A nanobody against a phage tail assembly protein from Zoogloea

The target, possibly one domain of the full protein: MTATTNTTAGKAGSLTTVELDHPITRGETEIRSVQIRKPKAGDLRGVSLSDLFDMKADTVMAVLPRVSTPTLAPHEINQLEVADLFKFSVRLVAVLLPAEAQQEVTQLGLN

The starting nanobody: DVQLVESGGGLVQPGGSLRLSCAASESIMRSFYLAWYRQGPGEQRELVAVIFGQTNTLYADSVKGRFTISRDNAKNMVYLLMSNLRPEDTAVYYCNRLAGEPWGQGTQVTVSS

Predicted complex (target, then binder):
Amino acid sequence: MTATTNTTAGKAGSLTTVELDHPITRGETEIRSVQIRKPKAGDLRGVSLSDLFDMKADTVMAVLPRVSTPTLAPHEINQLEVADLFKFSVRLVAVLLPAEAQQEVTQLGLN
Amino acid sequence: DVQLVESGGGLVQPGGSLRLSCAASESIMRSFYLAWYRQGPGEQRELVAVIFGQTNTLYADSVKGRFTISRDNAKNMVYLLMSNLRPEDTAVYYCNRLAGEPWGQGTQVTVSS
Repeated sequence: MTATTNTTAGKAGSLTTVELDHPITRGETEIRSVQIRKPKAGDLRGVSLSDLFDMKADTVMAVLPRVSTPTLAPHEINQLEVADLFKFSVRLVAVLLPAEAQQEVTQLGLN
Repeated sequence: DVQLVESGGGLVQPGGSLRLSCAASESIMRSFYLAWYRQGPGEQRELVAVIFGQTNTLYADSVKGRFTISRDNAKNMVYLLMSNLRPEDTAVYYCNRLAGEPWGQGTQVTVSS
């Protein structure tokens, strides 16, 4: 049998999607779901890895524009409800896990 | 010489509570990611709770609101507080770092009336 699923490019690993409790408004549209890709070293320039692993808000908010799809603007990030910011924080730390651990956490259901 | 010793399991009625403990080696306790897993009879081991650092936690949907993972680095201990237990929570419970090896013997939790 052939593969059962054919999704678009840009891997949406199960750790990588945040469903917002409070969607972001862009004119007449809303962002309800944001994908987070695994940061590369360049995405972390100017931020402390220990602060990221501690989920320091300033650090998380600095990294988010670099790794989010759709790209979140700083003013949109500044307006996030704390619960939604927490969801992003958890995903950023989780996508830095070894691949085997990422699959295990994916099965937890991150909503 | 890696050691994981789970304890605190037992027989409990539905709705009851148990606190599981895990004595872990310093090398395991240095991991940022610690977890509890469980394995029912004839089933594969499944992840039920993860703690990232000291306070950031994730839970399987089946245990959200009922289980709480915590860690005490000074005592080399990982805990799982289980409340409002259900028959489907019956399993051998194991602690480890995420995707870690080797495993301890686990601690049996049996929920039955």

The site is largely helical. The nanobody's CDR1 and CDR2 meet a hydrophobic patch that includes target Phe53, Met55, Val93 and Leu97, while CDR3 and framework residues Tyr37 and Leu47 face the helix bearing target Glu100, Ala101, Glu104 and Leu108. All structures and outcomes here are computed, and none has been checked by experiment.

Numbering is sequential along each chain and follows no antibody scheme. Substitutions are always in the nanobody, and the residues they touch are the target's. Each mutant is built on the best design so far, called the reference, and compared with it.

The first mutant combines Phe52 to Lys, Leu98 to Lys and Ala99 to Leu. Phe52 rests on target Val93, Leu98 on Ala101, and Ala99 on Glu100 and Ala101, with a backbone hydrogen bond to Glu104. The predicted effect is negative, and no reliable complex emerges. Charged lysines probably suit these nonpolar partners poorly.

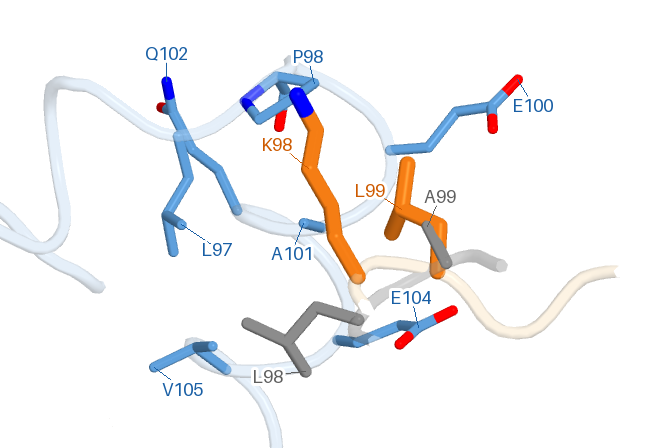
Leu98 to Lys and Ala99 to Leu, overlaid on the reference pose near target Ala101 and Glu104, with old side chains gray, new ones orange and target residues blue. Here and below, any dashes link polar atoms that lie close in one sampled model; only those that persist from model to model count as bonds in the text.

Phe32 to Ile alters the residue lying against target Phe53, and Ala99 to Lys the one beside Glu100. The pair is predicted to be deleterious. Lysine might seem to suit the nearby glutamates, but the pose is too uncertain to show what either substitution does.

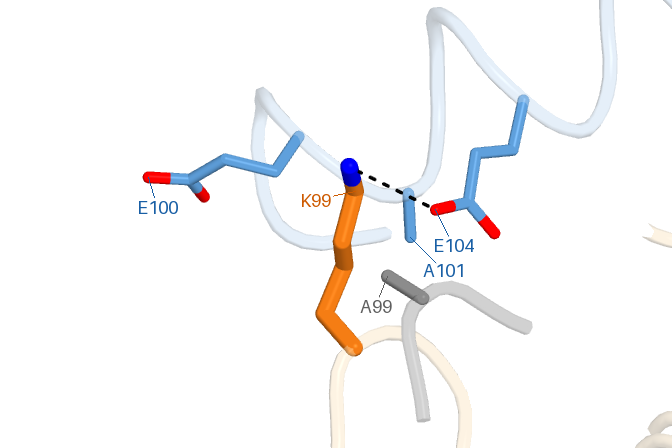
Ala99 to Lys near target Glu100, Ala101 and Glu104.

Val50, which grazes target Leu108, changes to Thr, while Leu98 to Gly and Ala99 to Ile replace the residues touching Ala101. Predicted binding is weaker, with no dependable placement. Removing the leucine side chain may leave a gap over Ala101.

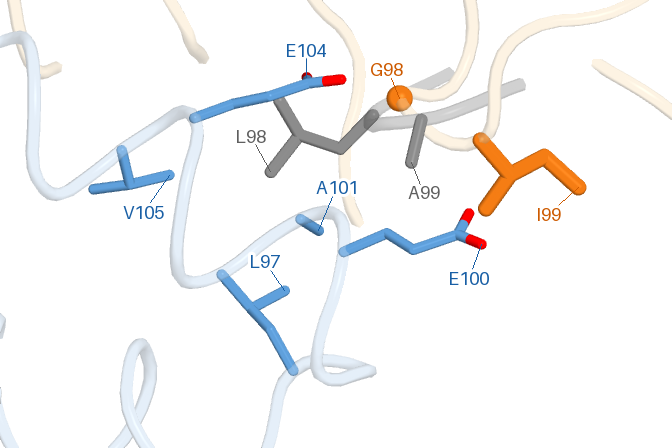
Leu98 to Gly and Ala99 to Ile, overlaid on the reference pose near target Ala101 and Glu104.

Phe32 to Leu and Phe52 to Met remove the rings touching target Phe53 and Val93, and Tyr59 to Asp alters a marginal neighbor of Leu108. This mutant is predicted to be harmful. Its binding mode is unresolved, and the three effects cannot be separated.

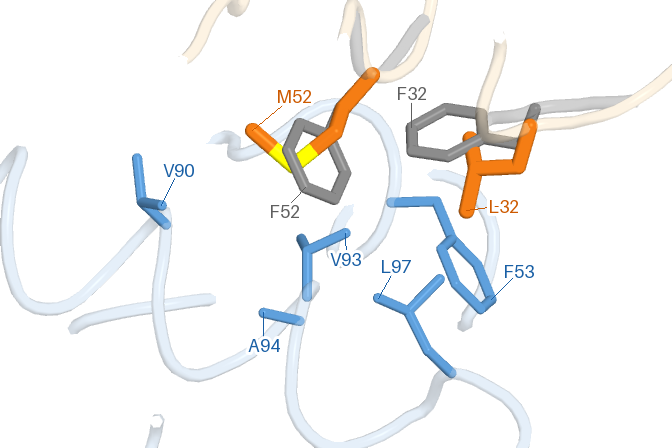
Phe32 to Leu and Phe52 to Met, overlaid on the reference pose near target Phe53 and Val93.

Asn56 to Trp and Leu58 to Met change CDR2 residues that touch target Met55 and Val90, respectively. The predicted effect is neutral, so the reference stays. Trp56 adds Phe86 and Val90 to the Met55 contact, and Met58 shifts to Val105, Leu108 and Leu110. Broader hydrophobic contact evidently need not improve the interface.

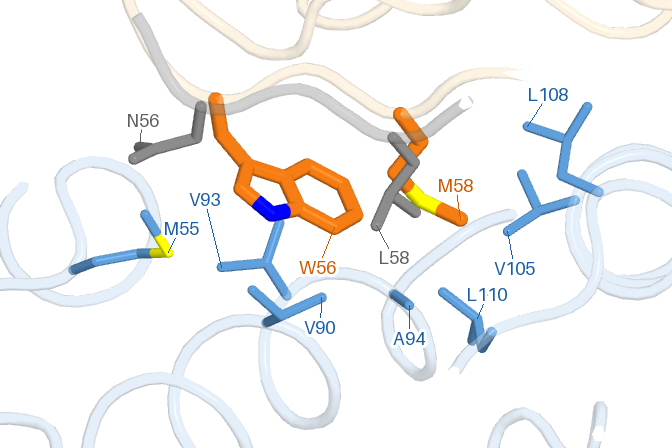
Asn56 to Trp and Leu58 to Met near target Met55, Val90 and Leu108.

Tyr33, against target Leu97, changes to Leu, and Leu58, against Val90, to Tyr. The combination is predicted to be deleterious and yields no trustworthy pose. Either a lost ring at 33 or a crowded one at 58 could be responsible.

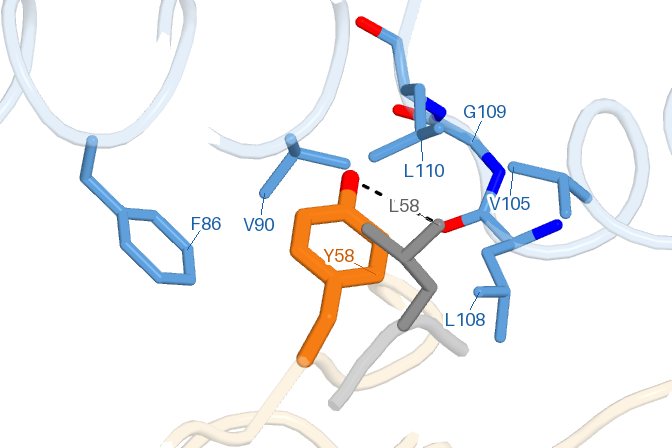
Leu58 to Tyr near target Val90, Val105 and Leu108.

Leu58 to Gly removes the side chain on target Val90, while Leu98 to Trp and Ala99 to Leu enlarge those on Ala101. Predicted binding is weaker, and the docking is uncertain. A cavity in CDR2 and crowding in CDR3 are both plausible causes.

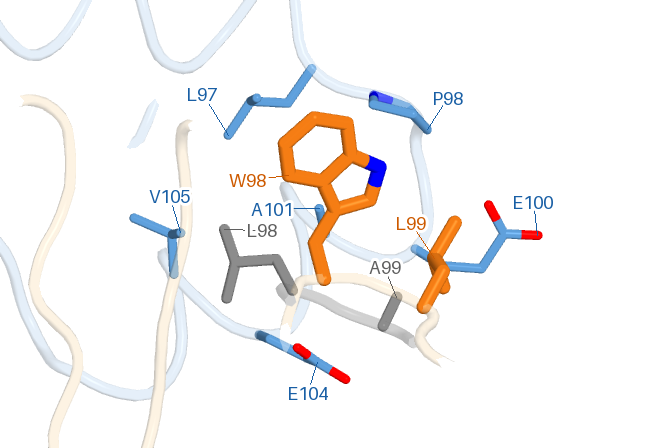
Leu98 to Trp and Ala99 to Leu near target Ala101, Glu104 and Val105.

Phe32 to Leu, on target Phe53, is now paired with Thr55 to Ser, at a position without a lasting contact. The predicted effect is positive, and this mutant becomes the reference. Leu32 keeps the Phe53 contact and Ser55 makes no consistent one, so the contacts leave the gain unexplained. Position 32 apparently needs no aromatic ring.

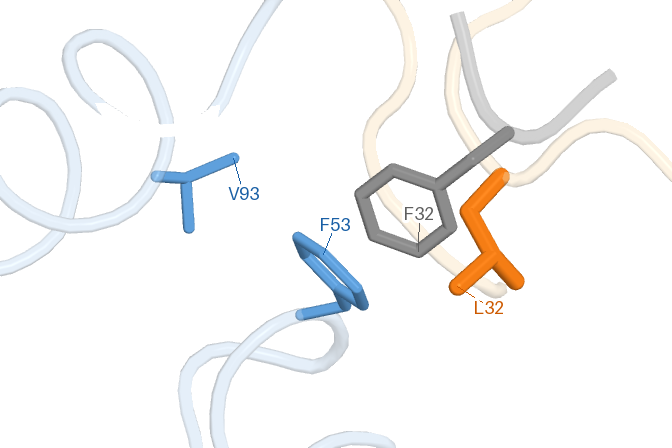
Phe32 to Leu near target Phe53 and Val93.

Tyr33, now lying on target Phe53 and Leu97, changes to Arg, and Val50, at the edge of Leu108, to Lys. The pair is predicted to be strongly deleterious, with no credible complex. Placing positive charges against hydrophobic side chains is the likely cost.

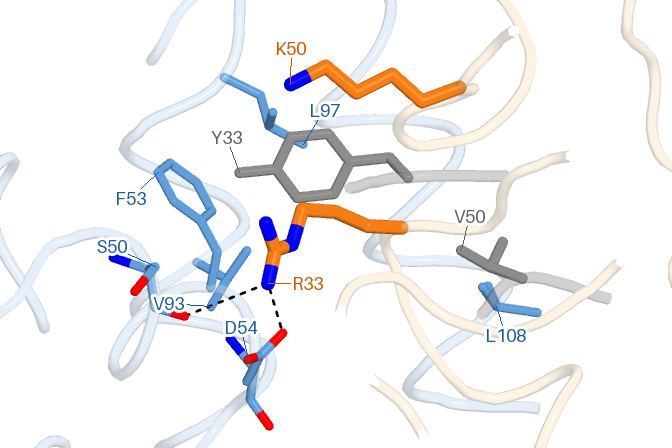
Tyr33 to Arg and Val50 to Lys near target Phe53, Leu97 and Leu108.

Tyr33 to Leu, at the same Phe53 and Leu97 patch, comes with Thr57 to Gln, where there is no persistent contact. These are predicted to be harmless but bring no gain, and are not kept. Leu33 holds both partners and Gln57 brushes Phe86; nanobody Phe52 gains Met55 while Leu98 loses Leu97. This tolerance points to Tyr58 as the trouble in the earlier Leu33 mutant, although the backgrounds differ.

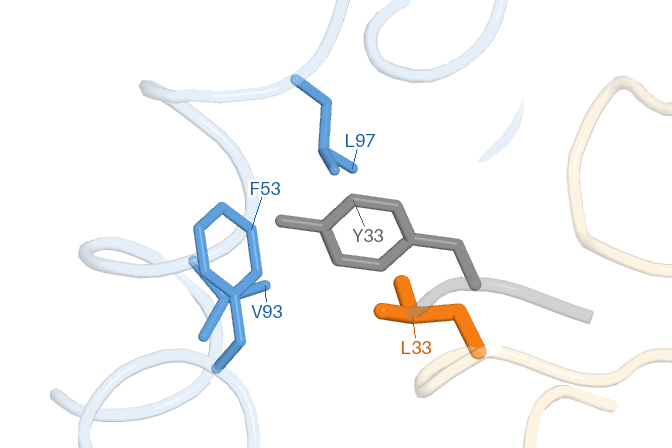
Tyr33 to Leu near target Phe53 and Leu97.

Phe52 to Leu changes the contact with target Val93, Gln54 to Glu a glancing one with Asp54, and Ala99 to Arg the residue meeting Glu100, Ala101 and Glu104. Predicted binding is much weaker. No well-defined pose remains to reveal the cause.

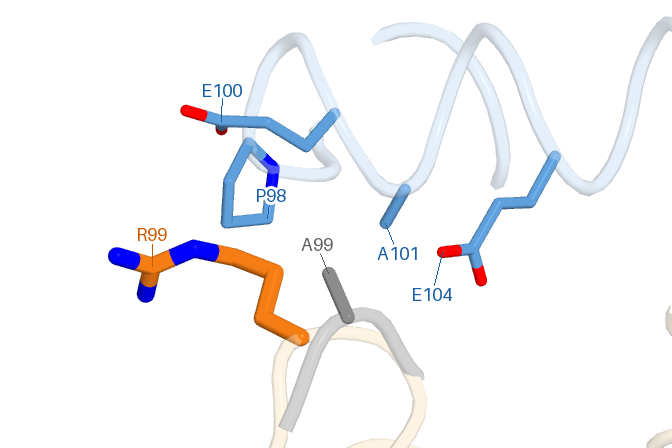
Ala99 to Arg, overlaid on the reference pose near target Glu100 and Glu104.

Asn56, which touches target Asp54 and Met55 and hydrogen bonds to the Asp54 backbone, changes to Ile. Leu98, on Leu97 and Ala101, changes to Val. The predicted effect is strongly negative, and the placement becomes unreliable. Isoleucine cannot make the side-chain hydrogen bond and valine has less reach, either of which may matter.

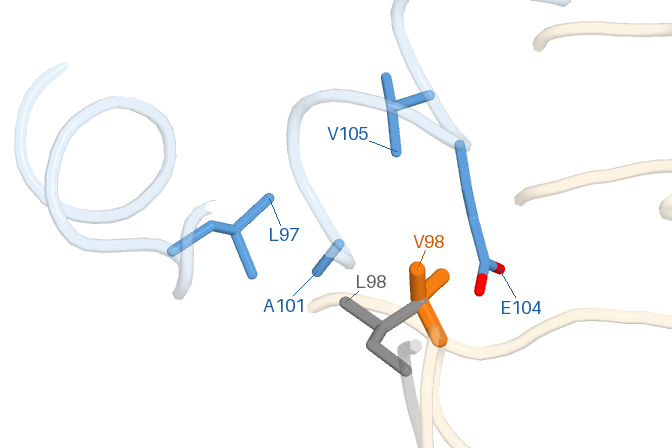
Leu98 to Val near target Leu97, Ala101 and Val105.

Phe52 to Leu and Gln54 to Glu, beside target Val93 and Asp54, are next made on their own. They are predicted to be highly beneficial and give the new reference. Leu52 touches Phe53 as well as Val93, and Glu54 forms a backbone hydrogen bond to Asp54. Nanobody Ser55 also bonds to Asp54, and Leu32 reaches Leu49 and Ser50, although Tyr37 loses Glu104 and Ala99 loses Ala101. The CDR1 and CDR2 side seems to seat more closely. The earlier mutant with this pair differed only by Arg99, which was therefore harmful in that model.

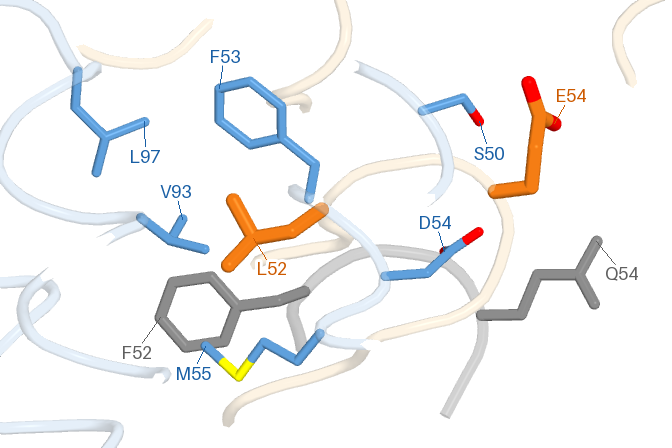
Phe52 to Leu and Gln54 to Glu near target Phe53, Asp54 and Val93.

Ala99, now against target Pro98 and Glu100, changes to Arg, along with Gly100 to Ser and Glu101 to Gly at positions lacking stable contacts. The trio is predicted to be helpful and is carried forward. Arg99 lies along Glu100 and forms a salt bridge with Glu104, and Ser100 just reaches Pro98. Nanobody Tyr37 regains its hydrogen bond and packing with Glu104, and Leu47 adds Val105. Since arginine was harmful without the other two substitutions, they probably accommodate it, perhaps by reshaping the loop or removing a competing negative charge.

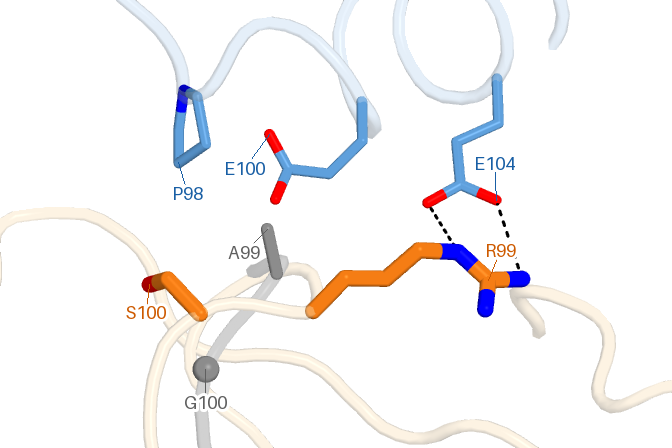
Ala99 to Arg and Gly100 to Ser near target Pro98, Glu100 and Glu104.

Ser55 to His replaces a hydrogen-bond partner of target Asp54, and Leu98 to Ile a side chain nestled among Leu97, Pro98, Ala101 and Val105. Predicted binding is far weaker. His55 keeps only the backbone bond, Ile98 loses Pro98 and Val105, and nanobody Tyr37 and Leu47 let go of Glu104 and Val105, respectively. Both the serine hydroxyl and the shape of leucine may be important.

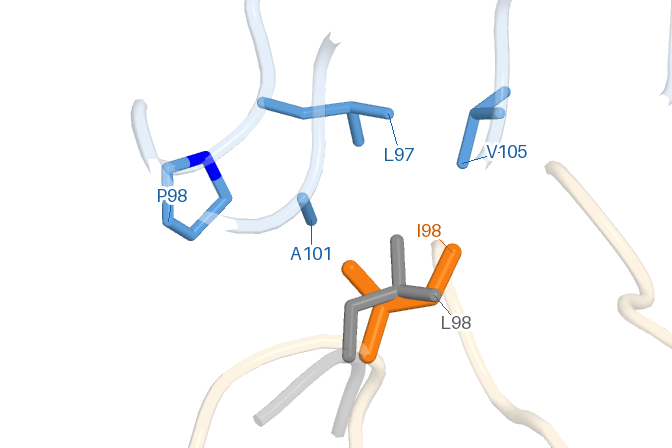
Leu98 to Ile near target Leu97, Pro98, Ala101 and Val105.

Leu52, now on target Phe53, changes to Tyr, and Arg99, paired with Glu104, to Lys. The predicted effect is large and negative, with no convincing pose. Tyrosine may be too bulky for the adjusted fit, and lysine may not reproduce arginine's geometry.

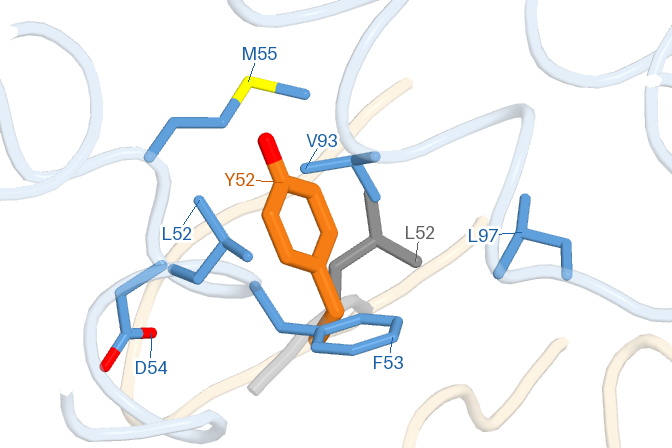
Leu52 to Tyr, overlaid on the reference pose near target Phe53, Met55 and Val93.

Tyr33 to Met changes the contact with target Phe53, Leu97 and Pro98. Asn56 to Gln lengthens a residue hydrogen bonded to Phe53 and Asp54, and Leu58 to Ser shrinks one now on Leu108 and Gly109. Together they are predicted to be very harmful, leaving the pose in doubt. Misplaced hydrogen bonds and lost nonpolar packing could each contribute.

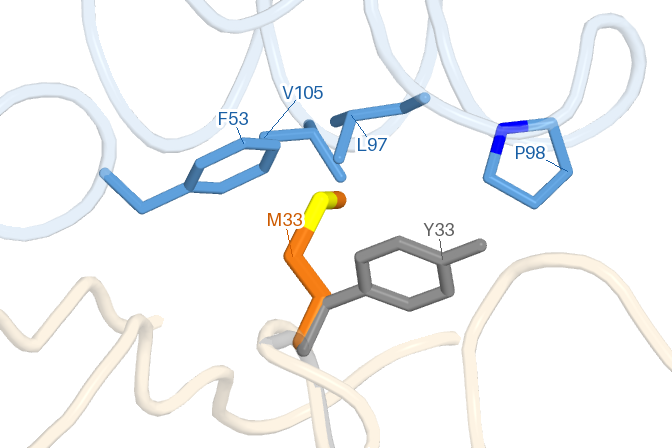
Tyr33 to Met, overlaid on the reference pose near target Phe53, Leu97 and Pro98.

Ser55, bonded to target Asp54, changes to Arg, and Leu58, on Leu108 and Gly109, to Val. This pair is predicted to be strongly deleterious. Arg55 forms a salt bridge with Asp54 but sits near the like charge of target Lys56, and Val58 trades Gly109 for Leu110. Nanobody Tyr37, Leu47 and Asn56 lose packing on Glu104, Val105 and Asp54, respectively. The salt bridge apparently cannot offset the repulsion and looser fit.

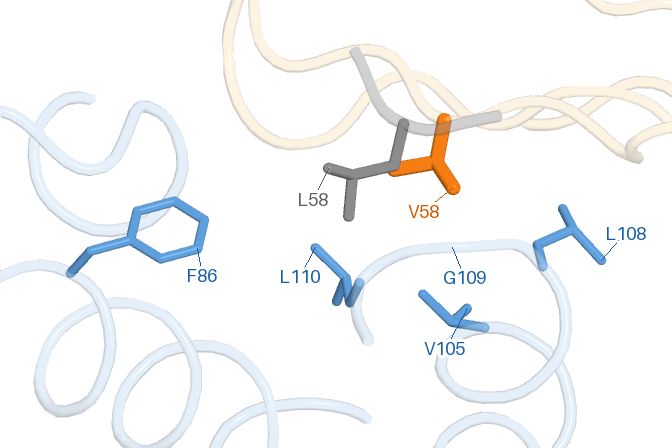
Leu58 to Val near target Leu108, Gly109 and Leu110.

The best design thus carries Leu32, Leu52, Glu54, Ser55, Arg99, Ser100 and Gly101. Its interface is confidently modelled, and its predicted binding is much stronger than that of the starting nanobody.

Its sequence: DVQLVESGGGLVQPGGSLRLSCAASESIMRSLYLAWYRQGPGEQRELVAVILGESNTLYADSVKGRFTISRDNAKNMVYLLMSNLRPEDTAVYYCNRLRSGPWGQGTQVTVSS

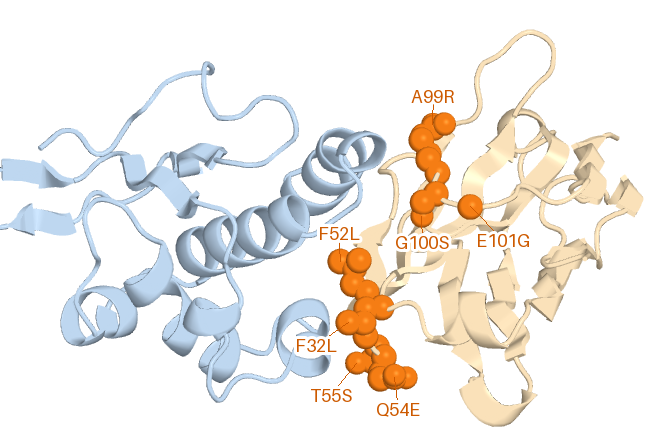
The final complex, with the target pale blue, the nanobody pale orange and the side chains that differ from the start as orange spheres.

The predictions favor leucines at nanobody positions 32 and 52 around target Phe53, with Tyr33 bridging to Leu97, where leucine was also tolerated. They favor backbone hydrogen bonds from positions 54 to 56 to target Asp54, supported by the small polar side chains of Ser55 and Asn56. Along the target helix, they favor Leu98 over Ala101 and Val105, Leu47 and Leu58 on Leu108, and Tyr37 and Arg99 at Glu104, the arginine only in company with Ser100 and Gly101.

They disfavor positive charges against the hydrophobic patches, large residues at 55, small ones at 58 and every replacement tried for Leu98. Because the substitutions were made in groups, these preferences are inferences about combinations, and a residue that suits one loop may not suit the same loop with different neighbors.